The starting design is a 63-residue minibinder built on three helices. Its target is a protein annotated as trypsin from an unclassified Cellvibrio, possibly just one domain of it. All structures and effects described here are predictions from a structural model, plausible but untested.

Target: MGISTRCYWLAFAMLAGFIGWIIYQADTGEKIRLFLLVESFPLGDKLGHLWLYGALAFLLNLSLKLRKYHFHYLSIYRGSLFVLVFAIAEELSQQFFVTRTLDAGDLIADAIGIAIAEFLLRRKPAQE

Starting design: LKEIIKTAIEEFKSLLDEEDDETSKKIKATLDKAETAADKGDEEAAFINLFLAPNIVIIKALQ

Structure prediction before any mutation:
């Protein structure tokens, strides 16, 4: 039994919706229960970035059927590149909100999450 | 917004209705919790469950 491409797209959309909701809550300064939990341990926000962006890249890559871009001697899954660009854009957008600040550590955590997704996907065979 | 969430939940469930394995049951249960939370107006619980369903899909894909 395999997971359909539509299932991957819907899972991606739900995760993206969650991330958008999280960004909105953070931009407006709301202290939801999830933020209180994440703030209760060291590097909780970095783990969150790693998990969410890694999961987003993983699902988007499967939704795009593991297609890649090739650059010289390197290759990257197309979904990974899109998520990385989004992560950079989202980080840069924080300078426009009084409740947010730029944090290179967040972007590093995002990149690590995306790299983990790349690693895991390169080890599994392609699905039809 | 609530209507869009419910529509997405129903679409996901319809994709899973033809599946009767353990993973499909777990995803459906999580989506039911999200829908229930949305009906109660507990926005955070609704979105947390919407987060959990994609994670179940990821775990299955890794197997």
């Amino acid at each position: 039994m395999g997971i359909s491409t539509r299932c991957y797209w819907l899972a991606f959309a739900m995760l993206a919706g969650f991330i958008g909701w999280i960004i909105y809550q953070a931009d407006t300064g709301e202290k939801i229960r999830l933020f209180l939990l994440v703030e209760s341990f060291p590097l909780g926000d970095k783990l969150g970035h790693l998990w969410l962006y890694g999961a987003l890249a993983f699902l988007l890559n499967l939704s795009l059927k593991l297609r890649k871009y090739h650059f010289h001697y390197l290759s990257i899954y197309r979904g990974s590149l899109f998520v990385l660009v989004f992560a950079i854009a989202e980080e840069l957008s924080q300078q426009f909100f009084v409740t947010r600040t730029l944090d290179a550590g967040d972007l590093i955590a995002d990149a690590i999450g995306i790299a983990i997704a790349e690693f895991l996907l390169r080890r599994k065979p392609a699905q039809e | 917004l609530k209507e869009i969430i419910k529509t997405a939940i129903e679409e996901f469930k319809s994709l899973l209705d033809e599946e009767d394995d353990e993973t499909s049951k777990k995803i459906k249960a999580t989506l039911d919790k999200a829908e229930t939370a949305a009906d109660k107006g507990d926005e955070e619980a609704a979105f947390i469950n919407l987060f959990l369903a994609p994670n179940i899909v990821i775990i299955k894909a890794l197997q």

The binder's third helix lies along a mostly hydrophobic surface. At one end, binder D42 and E44 form salt bridges with target R33. In the middle, binder F51 sits among target L15, F18, W51 and L52, and at the far end binder I58 and L62 meet target F58. The first helix adds F12, against target C7, L10, A11 and M14.

Mutations are always in the binder. Each mutant is made from, and compared with, the best design so far, called the reference.

The first mutant is F47M+A53V. Binder F47 rests on target F18 and W21, while A53 has no steady contact. When modeled, the pair appears to enhance binding. M47 keeps both aromatic partners, and V53 reaches target M14, although binder L31 loses its hold there. Flexible methionine may fit the rings better, or valine may fill a gap. Both mutations pass into the reference.

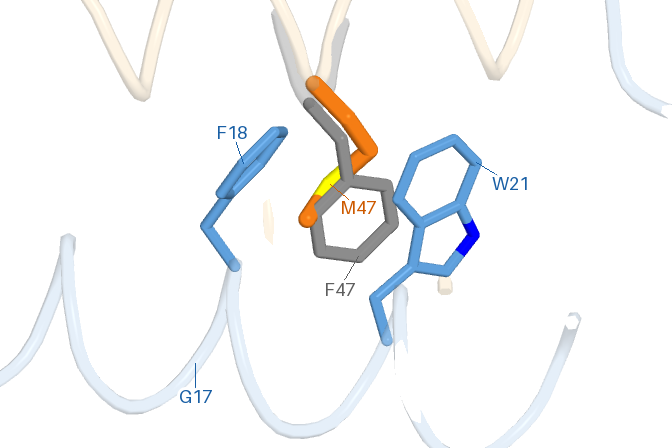
F47M beside target G17, F18 and W21, with the old side chain gray, the new one orange and target residues blue. Throughout, dashed lines are the polar contacts of just the one model drawn; the text follows the consensus of the predictions, so the two can differ.

In E11Y+F12Y+L62A, binder E11 gives up a salt bridge it makes in the reference with target R6, F12 is the ring on the patch around target M14, and L62 covers target F58 and L120. This mutant is predicted to bind more weakly than the reference. Y11 leans on target L10, Y12 hydrogen-bonds to the target C7 backbone but leaves A11, and A62 only grazes the surface. One new hydrogen bond probably cannot repay the lost charge pair and packing.

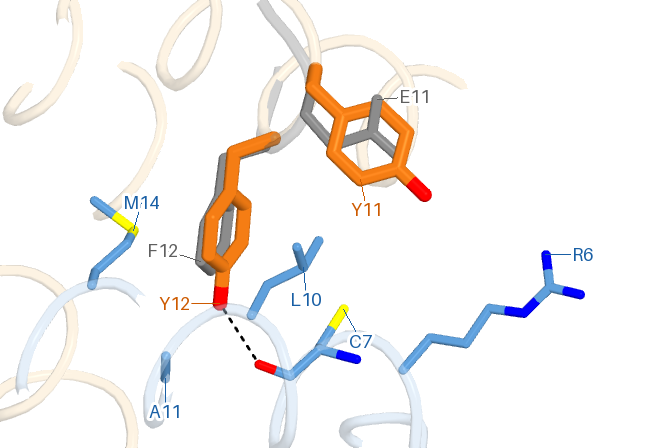
F12Y and E11Y with target R6, C7, L10, A11 and M14.

L15Y+E44A changes a leucine lying on target R6, C7 and L10, and a glutamate with several jobs. Binder E44 packs against target W21, I32 and R33, pairs with the R33 charge, and hydrogen-bonds to the backbone of R33 and L34. The predicted effect on binding is detrimental. Y15 finds a hydrogen bond to target S4 but leaves R6 and L10, and A44 keeps only W21. Losing the carboxylate's network is a likely cost.

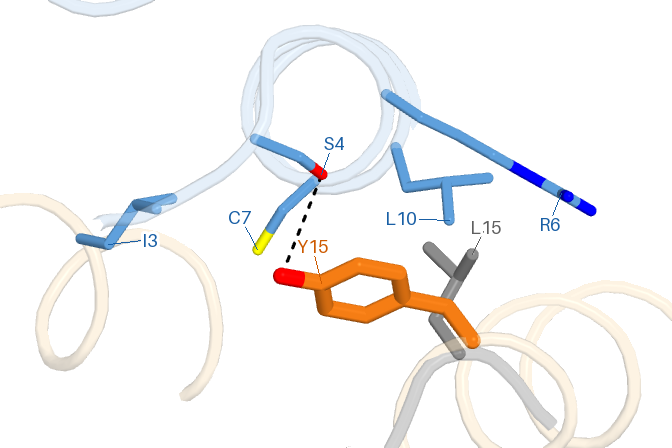
L15Y with target I3, S4, R6, C7 and L10.

F12Y+E44A+K60L combines two mutations seen already with one at binder K60, which touches target I3. Predicted recognition of the target is far poorer than in the reference. Y12 keeps all its packing partners this time, but L60 hardly reaches I3. A44 again loses its polar bonds, and binder D42 also lets go of target R33, which may leave that end unanchored.

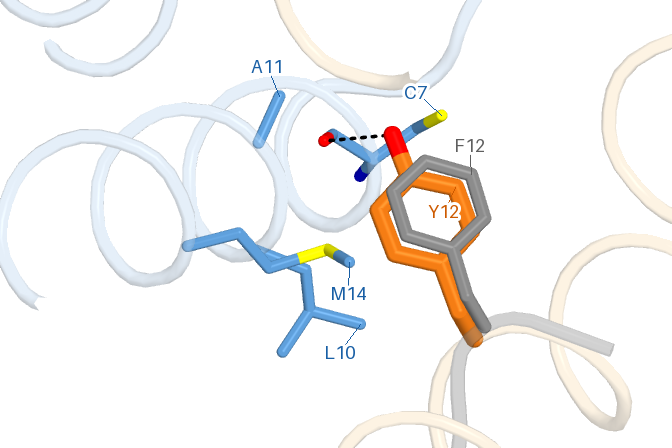
F12Y with target C7, L10, A11 and M14.

E11R+E44R+F51K puts positive charges in place of the glutamates paired with target R6 and R33, and of the ring beside target F18 and W51. In the model, this appears to impair binding severely. No reliable pose emerges, so there are no new contacts to read. Plausibly the arginines repel the target's own, while lysine is costly to bury in a hydrophobic pocket.

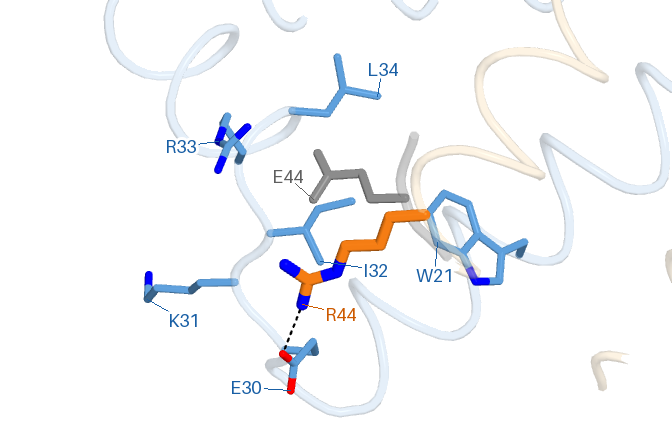
E44R with target W21, E30, K31, I32, R33 and L34.

V57F+A61V enlarges two small residues: V57 on target Y8 and A11, and A61 on target Y8 and F58. Binding is expected to be weaker than the reference's. V61 adds target L62 and K124, including a backbone hydrogen bond. F57, however, trades Y8 for target C7, which binder F12 loses. The new ring may be crowding its neighbor.

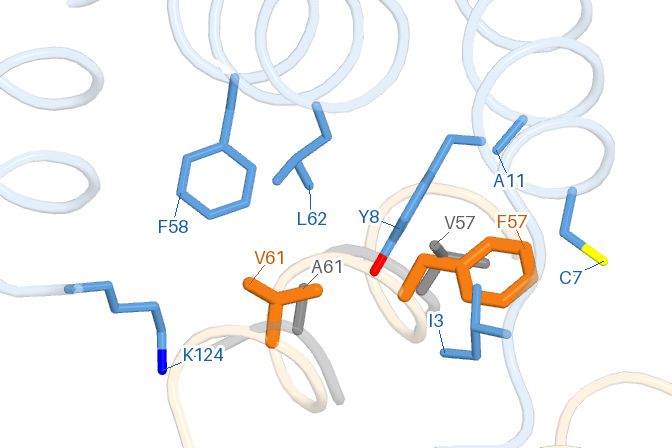
A61V and V57F with target I3, C7, Y8, A11, F58, L62 and K124.

L1F+F51L alters the binder's first residue, which brushes target W21, and the ring set among target L15, F18, W51 and L52. The computed effect on binding is strongly detrimental. F1 settles on W21, but L51 no longer reaches L15 or L52, and binder P54 slips off target M14. Leucine is probably too small for this pocket, though the mutation is not tested alone.

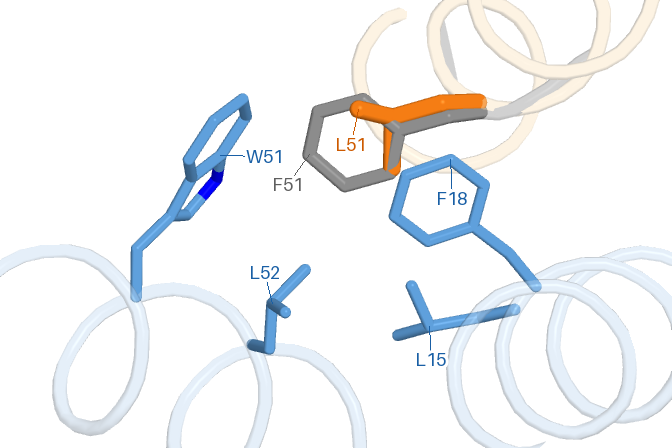
F51L with target L15, F18, W51 and L52.

E11N+L16I removes the charge paired with target R6 and swaps a leucine that skims target M1. Predicted recognition is about equal to that of the reference, which stays in place. N11 just grazes target L10, I16 has no steady partner, and binder E19 picks up target M1. The R6 salt bridge therefore seems dispensable, and probably does not explain the E11Y+F12Y+L62A result.

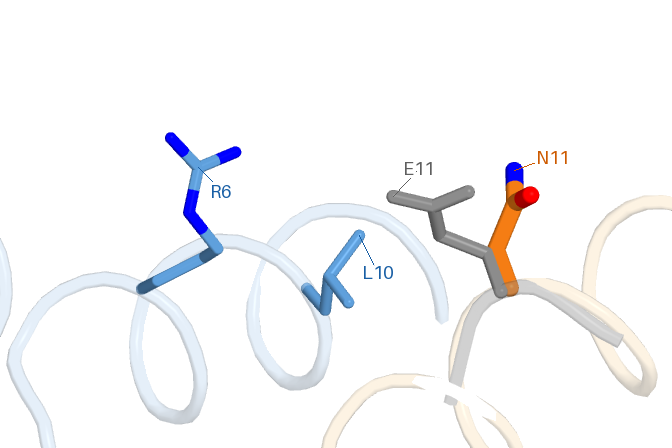
E11N with target R6 and L10.

D21L+D42V replaces two loop aspartates. D21 touches target M1 and hydrogen-bonds to its backbone, while D42 pairs with target R33. As modeled, the change appears to impair binding. Neither new side chain finds a steady contact, and binder E44 loses its own salt bridge to R33. These sites seem to need polar groups, and the two acids near R33 may support each other.

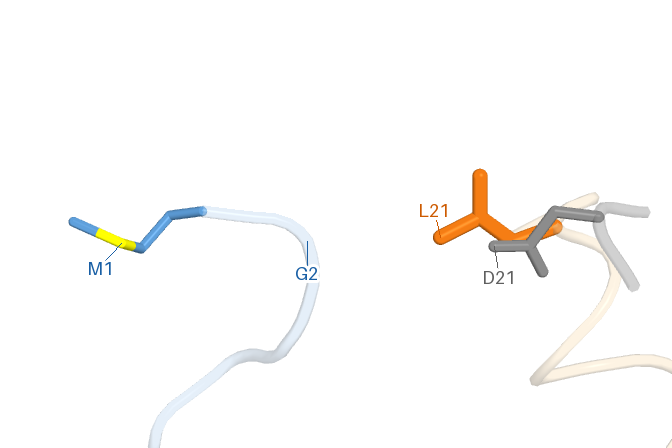
D21L with target M1 and G2.

E44S+I58V shortens the glutamate at target R33 and an isoleucine resting on target A55, F58 and L59. The mutant is expected to bind more weakly than the reference. S44 makes only glancing contact with target W21 and I32, and V58 loses A55. Serine is polar, but likely too short to replace glutamate's hydrogen bonds, and it has no charge.

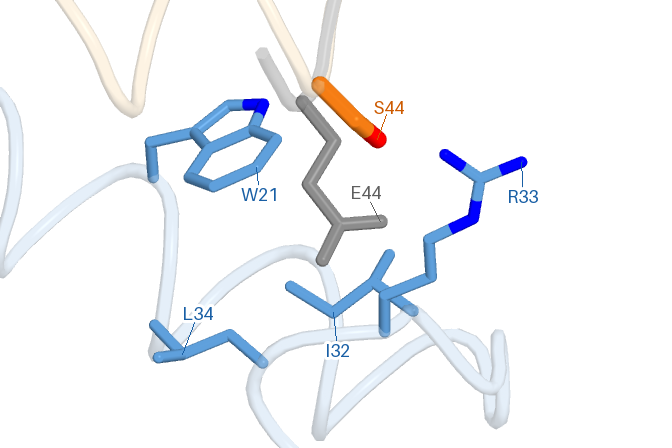
E44S with target W21, I32, R33 and L34.

F12M+P54A changes the ring on target C7, L10, A11 and M14, and a third-helix proline against target A11, M14 and L15. The predicted effect on binding is favorable. M12 keeps the same partners and A54 touches the target only lightly, so the contacts do not explain the gain. Alanine may steady the helix by restoring a backbone hydrogen bond that proline cannot donate, or methionine may fit more easily. Both join the reference.

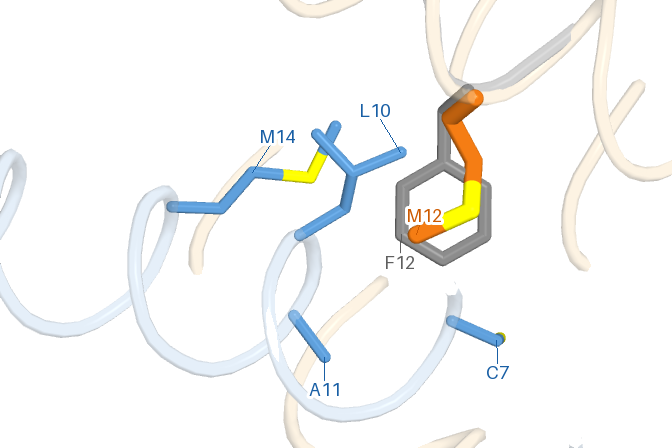
F12M with target C7, L10, A11 and M14.

M12I+L50E+L62Y alters that methionine, a leucine on target M14, and the leucine on target F58 and L120. Modeled recognition is far poorer than in the reference. Y62 keeps its partners and adds a backbone hydrogen bond to target K124. But branched I12 loses target C7 and A11, and E50 sets a charge against hydrophobic M14. Either could outweigh the addition.

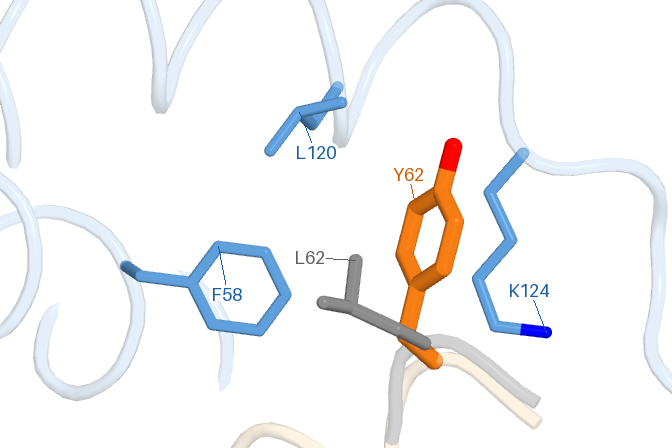
L62Y with target F58, L120 and K124.

E19W+L50W introduces tryptophans at a loop position that brushes target M1 and at the leucine on target M14. The modeled pair appears to impair binding greatly. W19 spreads over target G2, I3 and C7, and W50 still meets M14. The contacts give no clear cause, though such bulky rings may strain the fit.

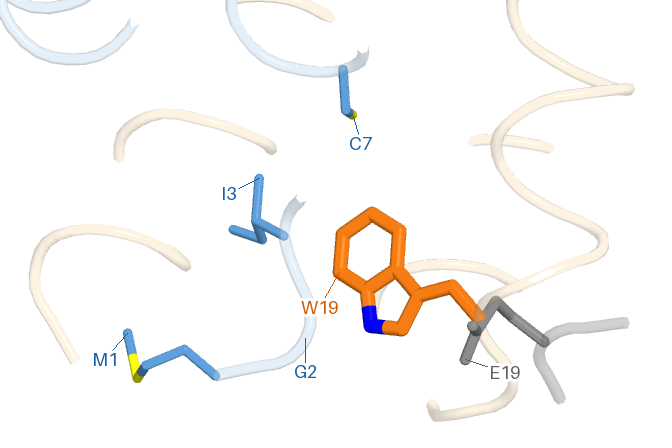
E19W with target M1, G2, I3 and C7.

M12F+L31V restores the original ring on the patch around target C7 and A11, and shortens a second-helix leucine that just reaches target M14. This mutant is predicted to bind far more weakly than the reference. F12 has the same partners as M12, while V31 has none. Phenylalanine may fit poorly now that A54 is present, or valine may unsettle the binder's own helical packing.

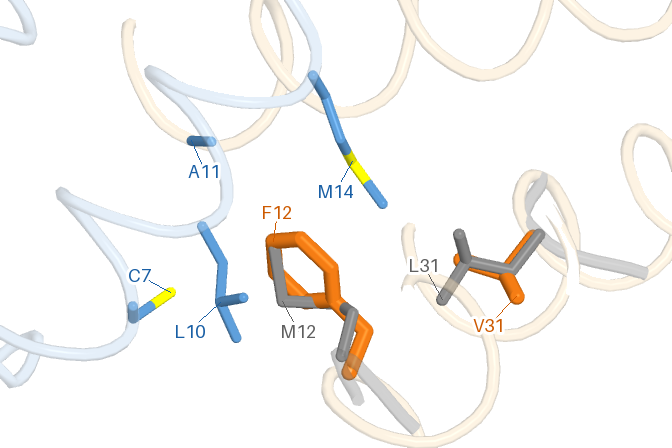
M12F and L31V with target C7, L10, A11 and M14.

S24M+A45S changes two peripheral residues, which lightly touch target M1 and R33 respectively. The computed effect on binding is detrimental. M24 grazes target I3, and S45 has no steady contact. Such small shifts explain little, although serine generally supports a helix less well than alanine.

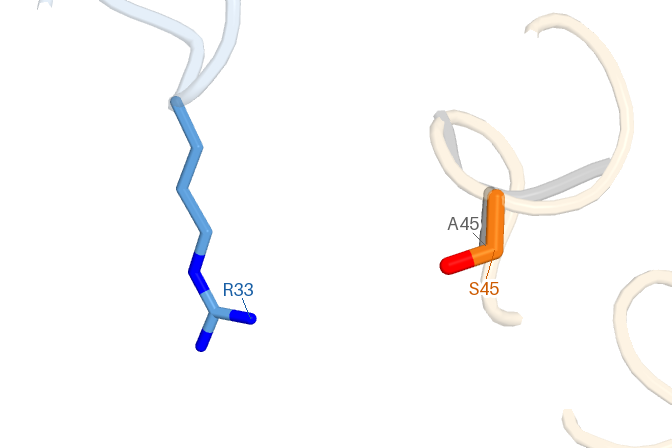
A45S beside target R33.

A8P+L50F+A61R changes an alanine at the edge of target M14, the leucine on that same residue, and the alanine on target Y8 and F58. Predicted recognition improves over the reference. P8 remains marginal, F50 packs on M14, and binder L31 regains contact there. R61 leaves Y8 but lies along target F58 and L62, hydrogen-bonding to target Q127 and the K124 backbone. Its long stem and polar tip seem suited to this boundary between hydrophobic helix and exposed tail, though it cannot be credited alone. All three mutations are kept.

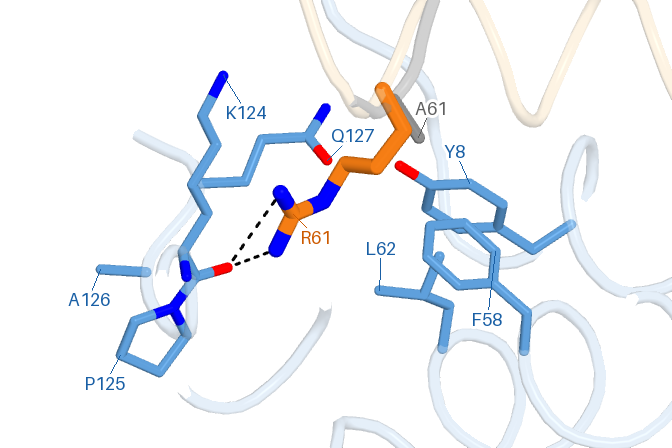
A61R with target Y8, F58, L62, K124, P125, A126 and Q127.

The best design overall is thus A8P+F12M+F47M+L50F+A53V+P54A+A61R. It is predicted to bind far better than the starting design, with a confidently modeled interface.

Final design: LKEIIKTPIEEMKSLLDEEDDETSKKIKATLDKAETAADKGDEEAAMINFFLVANIVIIKRLQ

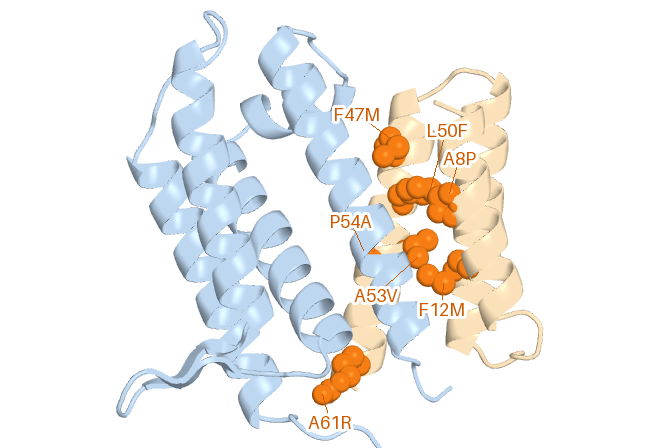
The final complex, with the target pale blue, the binder pale orange and side chains that differ from the start as orange spheres.

The predictions favor a hydrophobic face held by polar contacts at its ends, with the caution that every mutation was tested in combination. In the center, they favor phenylalanine at binder position 51, beside N55, which hydrogen-bonds to target W51. Flexible methionines suit positions 12 and 47, while binder L31, F50 and V53 surround target M14, with alanine at 54. Binder V57, I58 and L62 continue the packing toward target F58. At one end, target R33 calls for the acids D42 and E44, and at the other, binder R61 reaches target K124 and Q127. Binder position 11 is more forgiving.

The models argue against shortening or neutralizing the acids near target R33, putting charges at binder positions 50 or 51, shrinking F51, and adding bulky rings at 19 or 57. At position 50, phenylalanine appears to be accommodated, whereas tryptophan may be too large.